# Substitutions in an antibody Fv against RQC P-site tRNA stabilizing factor

The target was RQC P-site tRNA stabilizing factor: MRLDKFLKVSRLIKRRTLAKEVCDGGGVEVNRRPAKASTEVKPGDVLTLKLGNRWQTVEVLATPEHIAANQARETYRVLAEGQAENPEK

Starting Fv, numbered sequentially along each chain: VH: QVQLVQSGAEVRKPGASTKVSCKASGYTLDSGNMHWVRQAPGQGLEWMGIIINIAGAPTYAQKLQGRVTMTRDTSTSTVYMELSSLRSEDTAVYYCAREAHDEETKMAFIQYWGQGTLVTVSS VL: QSVLTQPSSVSGTPGQRVTISCSGSSSNIGAGSVNWYQQLPGTAPKLLIYGNKNKPSGVPDRFSGSKSGTSASLAISGLQSEDEADYYCAADPGPPQFDVFGGGTKLTVL

Structure prediction before any mutation:
């Protein structure tokens, strides 16, 4: 599944156009590598989201084509989160 | 509040199978994944596997791969763990355990535990 | 059996502060978060700490958690006799597994 679609389906980012902007701005890594909106995502992949001054690492559990809003958070599992970027930045 | 009620204790011979049930009662299962964790007498907790609720697809601990099957019946809000080719070291209390998550941090964690099911494997 | 190492036992007297350590690796504690569970004799485990330091409702303030690098710690201040139990750390080791437990620590209140 495309990364931008997964971010929308999972509700990690509400709008697909915003998901594309975040990916193109370097705000998402897949398996610790910078990713594009078109990057393929599958169960077991680890995503790092950088949204403002916060970051969050999630593990992809499922990539359904369609999911109800109340089940969207079941598509991933949060592994870690933090604040403040790398001190060198 | 989620309540998880497990089936009763079992005694099995080596080489047999056991199937433990875990029913959510007094509350609906609408989200969260279900884990199975076992504890041999006098020993620590051992993670066995997880059912991903939306996929119904299980992932098992590597050491149990090939002997364990975890299934879900959504119509009865019940999950099952079946362990085959039983050995004496499989004697344990078997727990089902359900994930919850923090709405602010989105962190997932095991919060709700069944009462446990003792499975004794003896010859 | 566990890749998370805990001391087998810890003891203290009422009112003291005790700590229980949990040592892991870069692939589990270092890459994720640590949860802590209390198990009273003959009962199912109960969640004390999630996400390294967060407490669910109803967990007393005297319980606290922390993480540094590949290690985590559970601290119990103002130790009470009802704190006598087994304590387990847990972490997500990453794919293909979703959780792993430490070996457990028996806390004795003298």
């Amino acid at each position: 599944m495309r990364l931008d679609k997964f971010l929308k389906v999972s509700r990690l980012i509400k709008r697909r156009t915003l998901a594309k902007e975040v990916c193109d701005g370097g705000g998402v890594e897949v398996n610790r590598r910078p990713a594009k909106a078109s990057t393929e995502v599958k169960p077991g992949d680890v995503l790092t989201l950088k949204l403002g001054n916060r970051w969050q690492t999630v593990e992809v559990l499922a990539t359904p084509e369609h999911i109800a809003a109340n089940q969207a958070r079941e598509t991933y599992r949060v592994l870690a989160e933090g604040q403040a970027e790398n001190p060198e930045k | 509040q989620v309540q998880l009620v497990q089936s009763g204790a079992e005694v099995r011979k080596p080489g047999a199978s056991t199937k433990v049930s875990c029913k959510a009662s007094g509350y609906t299962l609408d989200s969260g994944n279900m884990h199975w964790v076992r504890q041999a007498p006098g020993q620590g907790l051992e993670w066995m596997g997880i059912i991903i609720n939306i996929a119904g697809a299980p992932t098992y601990a590597q050491k149990l791969q090939g002997r364990v099957t975890m299934t879900r019946d959504t119509s009865t809000s019940t999950v099952y763990m079946e362990l085959s080719s039983l050995r004496s070291e499989d004697t344990a209390v078997y727990y089902c355990a359900r994930e919850a998550h923090d709405e602010e941090t989105k962190m997932a964690f095991i919060q709700y535990w069944g009462q446990g099911t003792l499975v004794t494997v003896s010859s | 059996q566990s890749v998370l190492t805990q001391p087998s036992s810890v003891s203290g007297t009422p009112g003291q502060r005790v700590t229980i350590s949990c040592s892991g690796s870069s692939s589990n504690i270092g890459a994720g978060s640590v949860n802590w569970y209390q198990q009273l004799p003959g009962t199912a485990p109960k969640l004390l700490i999630y996400g390294n330091k967060n407490k669910p409702s109803g967990v007393p303030d005297r319980f606290s958690g922390s993480k540094s690098g590949t290690s985590a710690s559970l601290a119990i201040s103002g130790l009470q006799s009802e704190d006598e139990a087994d304590y387990y750390c847990a972490a997500d080791p990453g794919p293909p597994q979703f959780d792993v437990f430490g070996g457990g620590t028996k806390l004795t209140v003298l």

All structures and outcomes here were computed, and none was measured.

## Round 1: valine in place of light-chain Asp92

Asp92 formed a salt bridge with target Arg77 and touched Leu79, but lay near the like-charged Glu59. The model predicted improved binding with valine, and this variant became the incumbent. Val92 packed against target Arg77. Relief of repulsion probably outweighed losing the salt bridges from both this position and heavy-chain Glu99.

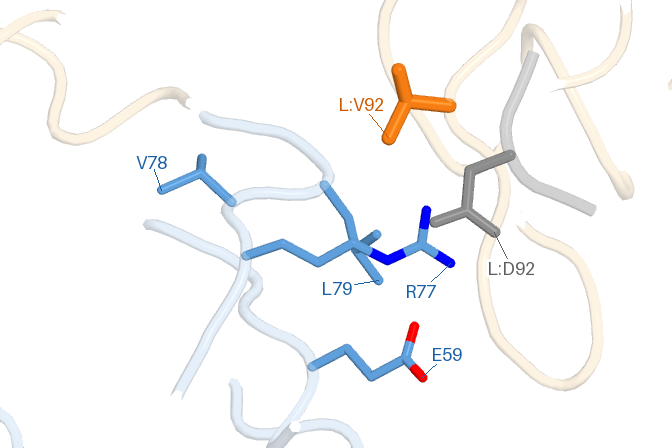
Light-chain valine (orange) in place of Asp92 (gray), with target Glu59, Arg77, Val78 and Leu79 (blue). Dashes in these pictures mark polar contacts in a single prediction; some don't hold up in repeat predictions, and the text doesn't count them.

## Round 2: threonine, leucine and arginine in place of heavy-chain Ser31, Ile52 and His101

Ser31 grazed target Arg73 and Glu74, Ile52 touched target Leu61, and His101 lay against target Arg73. The variant was predicted to engage the target less tightly than the incumbent. In a shifted pose, Thr31 met target Glu74, Leu52 kept its predecessor's contact, and Arg101 hydrogen-bonded to the target backbone. Heavy-chain Gly32 lost its backbone bond to target Glu74, a possible cost attributable to no single substitution.

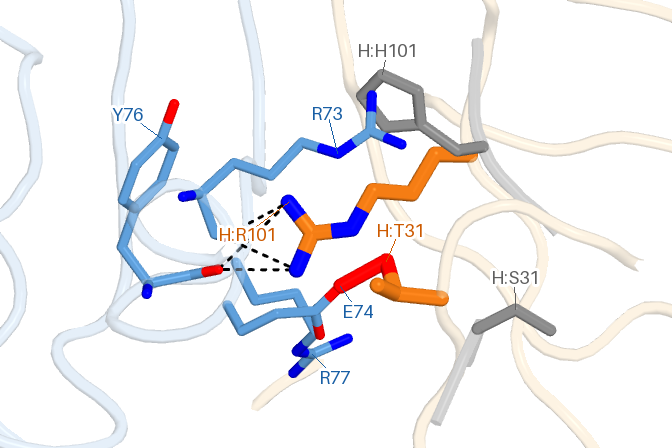
Heavy-chain Arg101 and Thr31 near target Arg73, Glu74 and Tyr76, with the old binder overlaid on the new pose.

## Round 3: isoleucine in place of light-chain Gly94

Gly94 scarcely reached target Glu59, Arg77 and Leu79. With isoleucine, the modelled complex seemed more tightly bound, and the substitution was kept. The pose shifted, and Ile94 packed against target Val46 and Leu79 while its backbone hydrogen-bonded to Arg32. Covering those hydrophobic residues probably helped.

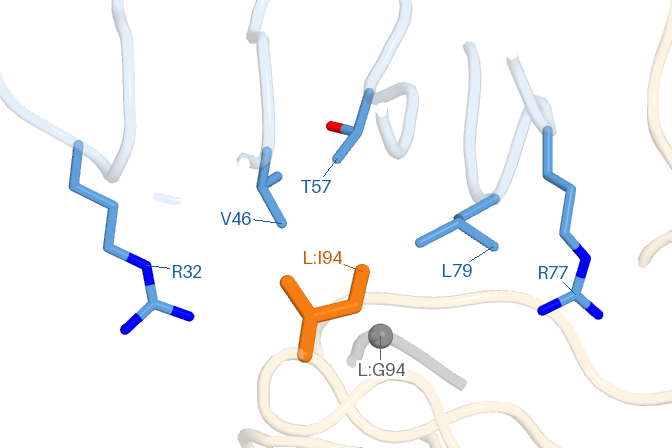
The light-chain Ile94 substitution with target Arg32, Val46 and Leu79.

## Round 4: lysine in place of heavy-chain Thr105

Thr105 touched target Glu81 and made a backbone hydrogen bond to Gln56. Model output for lysine indicated greatly impaired binding. Lys105 only brushed target Gln56 and Val78, and heavy-chain Met107 left target Ala80. The long side chain apparently fitted poorly where compact threonine had sat.

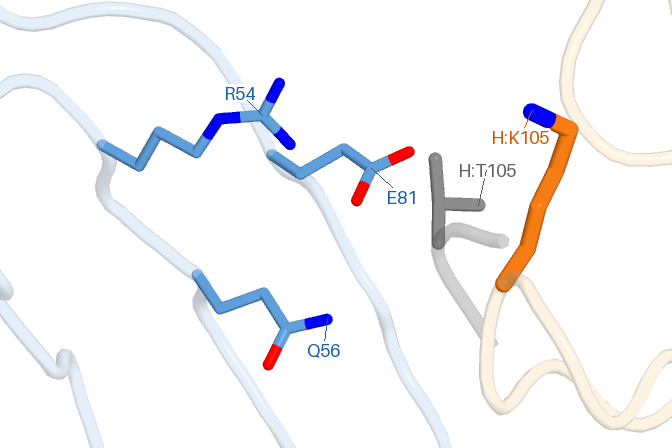
The heavy-chain Lys105 substitution with target Arg54, Gln56 and Glu81.

## Round 5: histidine in place of heavy-chain Asn33

Asn33 made marginal contact with target Leu61 and Arg77. The histidine variant was predicted to bind far less tightly than the incumbent. His33 packed against target Leu61 and Glu74, but heavy-chain Asn53 lost its hydrogen bond to that glutamate. In these surroundings, the ring may have crowded its neighbours.

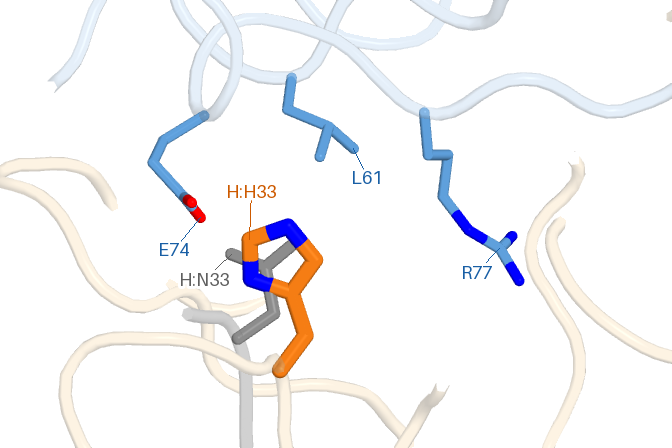
The heavy-chain His33 substitution with target Leu61, Glu74 and Arg77.

## Round 6: serine in place of heavy-chain Ala108

Ala108 paired backbone to backbone with target Val78. With serine, the computed complex seemed more loosely bound. Ser108 held no stable contact, suggesting that its hydroxyl disturbed the loop's pairing with the target strand.

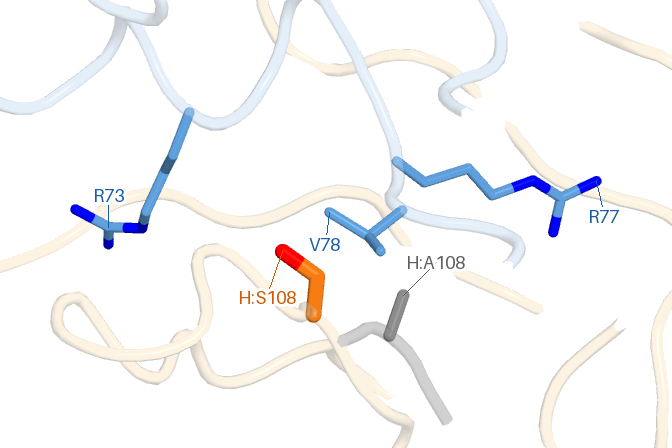
The heavy-chain Ser108 substitution with target Arg73, Arg77 and Val78.

## Round 7: histidine and isoleucine in place of heavy-chain Asn33 and Asn53, isoleucine in place of light-chain Ala31

Asn53 hydrogen-bonded to target Glu74, whereas Asn33 only grazed target Leu61 and Arg77, and Ala31 target Ala80. The model predicted improved binding, and all three substitutions were carried forward. In a shifted pose, His33 packed against target Leu61 and Glu74 and bonded to the latter's backbone, while Ile53 made no lasting contact. Ile31 lay against target Arg32 and Val46, its backbone bonded to Thr57. Histidine alone had fared poorly, so its companions may have accommodated it or outweighed its cost.

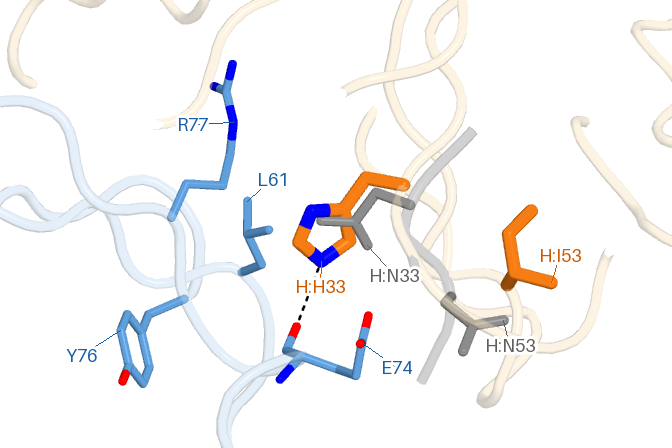
The heavy-chain His33 and Ile53 substitutions with target Leu61, Glu74, Tyr76 and Arg77.

## Round 8: leucine in place of heavy-chain Ala55

Ala55 had no consistent target contact. The binder bearing leucine was predicted to engage more tightly than the incumbent and replaced it. Leu55 reached target Ile67, probably adding hydrophobic burial, while other contacts were unchanged.

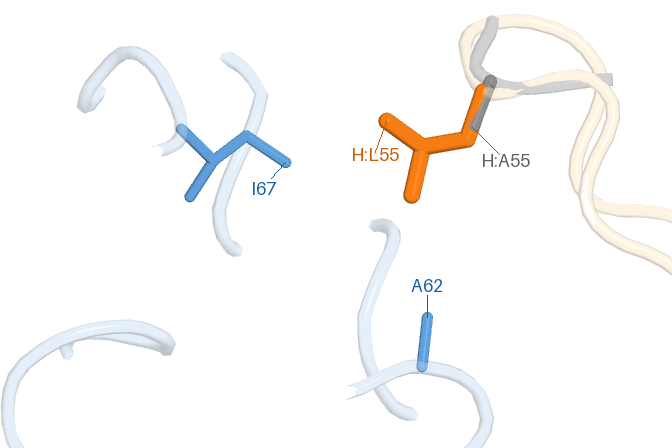
The heavy-chain Leu55 substitution with target Ala62 and Ile67.

## Round 9: glutamine in place of light-chain Phe98

Phe98 rested on target Gly44. With glutamine, the modelled complex seemed about as tightly bound, and the incumbent stood. Gln98 made no persistent contact, implying that the ring had contributed little.

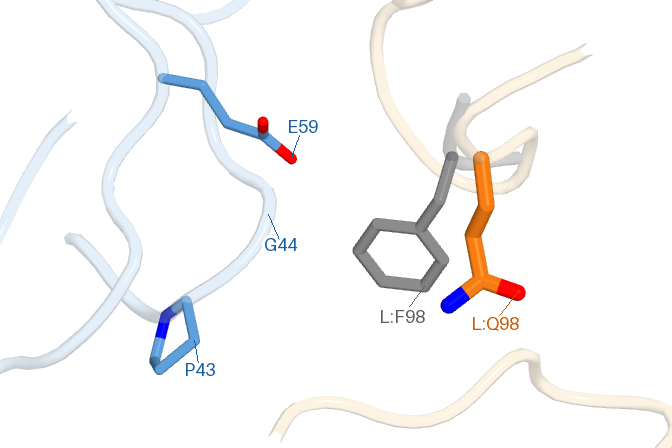
The light-chain Gln98 substitution with target Pro43, Gly44 and Glu59.

## Round 10: lysine in place of heavy-chain Gly32

The Gly32 backbone hydrogen-bonded to target Glu74. Model output for lysine showed impaired binding. Despite its complementary charge, Lys32 hardly touched the glutamate, and the lost bond was the likely cost.

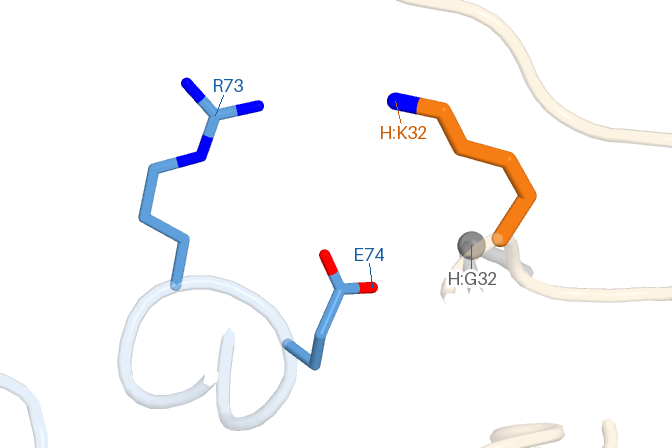
The heavy-chain Lys32 substitution with target Arg73 and Glu74.

## Round 11: histidine in place of heavy-chain Gly32

The incumbent retained Gly32 and its bond to target Glu74. The histidine variant was predicted to hold the target less tightly. His32 made no stable contact, and neighbouring His33 lost its bond to the target Glu74 backbone. Both bulky replacements may have distorted this loop.

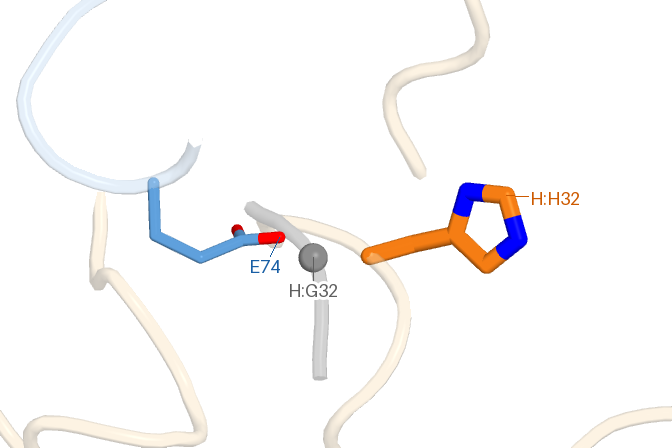
The heavy-chain His32 substitution with target Glu74.

## Round 12: arginine, leucine and leucine in place of light-chain Gly30, Ser33 and Pro95

Gly30 skimmed target Glu88, Ser33 hydrogen-bonded to the target Leu79 backbone, and Pro95 lay against target Asn31, Gly44 and Asp45. With these substitutions, the predicted complex seemed far more loosely bound. No reliable pose emerged, so new contacts could not explain the result.

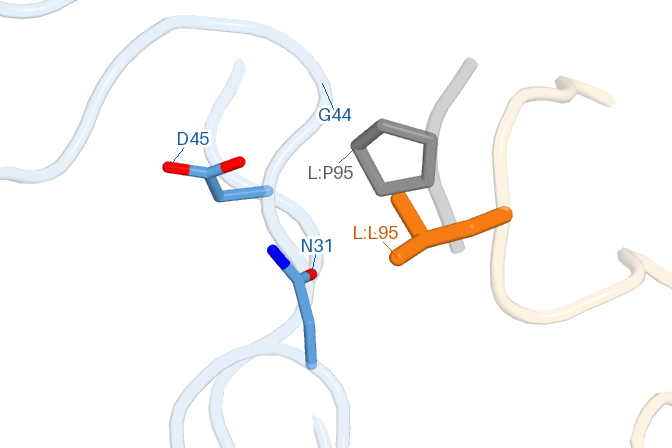
The light-chain Leu95 substitution with target Asn31, Gly44 and Asp45.

## Round 13: tryptophan in place of heavy-chain Ile50

Ile50 touched target Leu61 and Arg77. The model predicted severely impaired binding with tryptophan. Trp50 kept only the arginine contact, and heavy-chain His33 lost its hydrogen bonds to target Glu74. The indole was probably too large for this site.

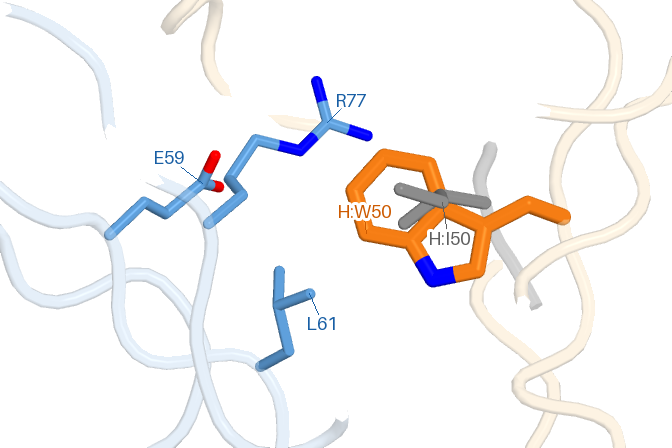
The heavy-chain Trp50 substitution with target Glu59, Leu61 and Arg77.

## Round 14: tyrosine in place of light-chain Ile31

Ile31 contacted target Arg32 and Val46 and made a backbone bond to Thr57. The binder bearing tyrosine was predicted to engage less tightly than the incumbent. Tyr31 touched the same residues but lost the bond, perhaps because its ring displaced the backbone.

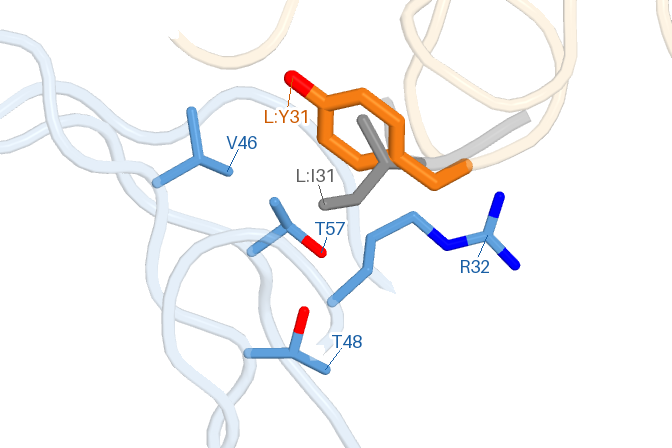
The light-chain Tyr31 substitution with target Arg32, Val46 and Thr57.

## Round 15: arginine in place of light-chain Gly30

Gly30 barely reached target Glu88. With arginine, the computed complex seemed about as tightly bound, and glycine stayed. Arg30 packed against the glutamate without evident benefit. The round 12 loss therefore probably involved one or both leucines.

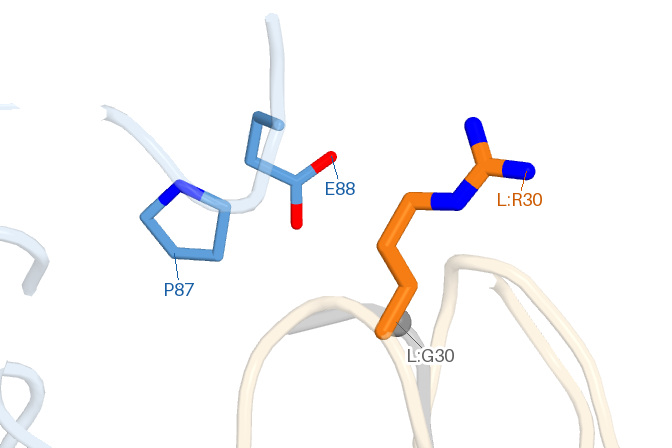
The light-chain Arg30 substitution with target Pro87 and Glu88.

## Round 16: aspartate in place of heavy-chain Ser31, tryptophan and arginine in place of light-chain Ile31 and Gly32

Ser31 brushed target Glu74, Ile31 held target Arg32, Val46 and Thr57, and Gly32 grazed target Leu79 and Ala80. Model output indicated greatly impaired binding. Asp31 brought negative charge near target Glu74, Trp31 lost the bond to target Thr57, and the new arginine met target Leu79 and Val46, the latter vacated by light-chain Ile94. Repulsion and crowding were both plausible, but were not separated.

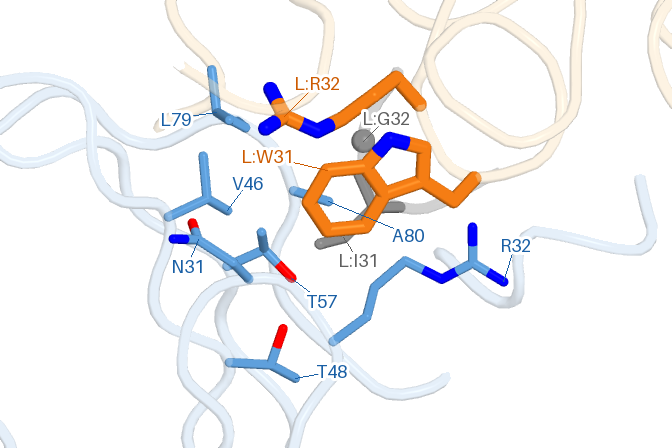
The light-chain Trp31 and Arg32 substitutions with target Asn31, Arg32, Val46, Thr57 and Leu79.

## Final design

The round 8 variant was best overall, with a confidently modelled interface and far better predicted binding than the start. It carried light-chain Ile31, Val92 and Ile94 and heavy-chain His33, Ile53 and Leu55.

Final Fv: VH: QVQLVQSGAEVRKPGASTKVSCKASGYTLDSGHMHWVRQAPGQGLEWMGIIIIILGAPTYAQKLQGRVTMTRDTSTSTVYMELSSLRSEDTAVYYCAREAHDEETKMAFIQYWGQGTLVTVSS VL: QSVLTQPSSVSGTPGQRVTISCSGSSSNIGIGSVNWYQQLPGTAPKLLIYGNKNKPSGVPDRFSGSKSGTSASLAISGLQSEDEADYYCAAVPIPPQFDVFGGGTKLTVL

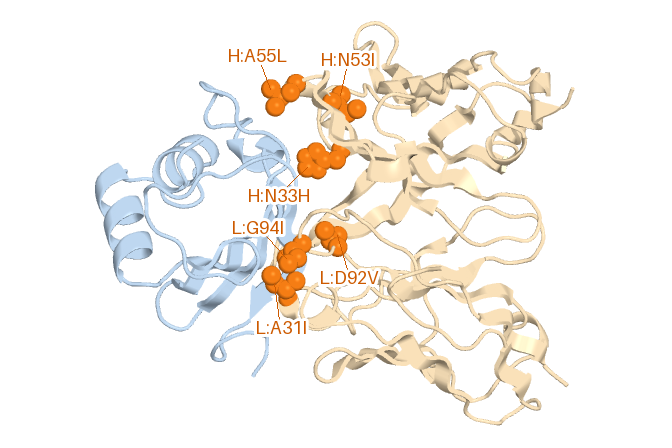
The final complex, with the target pale blue, the binder pale orange and the substituted side chains as orange spheres.

## What the predictions favored

The predictions favored aliphatic side chains on the target's hydrophobic patches: light-chain Ile31, Val92 and Ile94 around target Val46 and Leu79, and heavy-chain Ile50, Ile52 and Leu55 around target Leu61 and Ile67.

Polar contacts accompanied this packing. Heavy-chain Gly32 and His33 hydrogen-bonded to target Glu74, although histidine was favored only alongside its companion substitutions. Small residues, heavy-chain Ala108 and light-chain Ser33, bonded to the backbone of target Val78 and Leu79, and compact heavy-chain Thr105 sat against target Glu81. Heavy-chain Glu99 and light-chain Asp99 formed salt bridges with target Arg77.

The predictions disfavored large aromatics at heavy-chain 50 and light-chain 31, aspartate at light-chain 92, and, in the heavy chain, bulk at 32, lysine at 105 and serine at 108. Extra size tended to help where it reached hydrophobic target surface, whereas complementary charge alone did not improve predicted binding.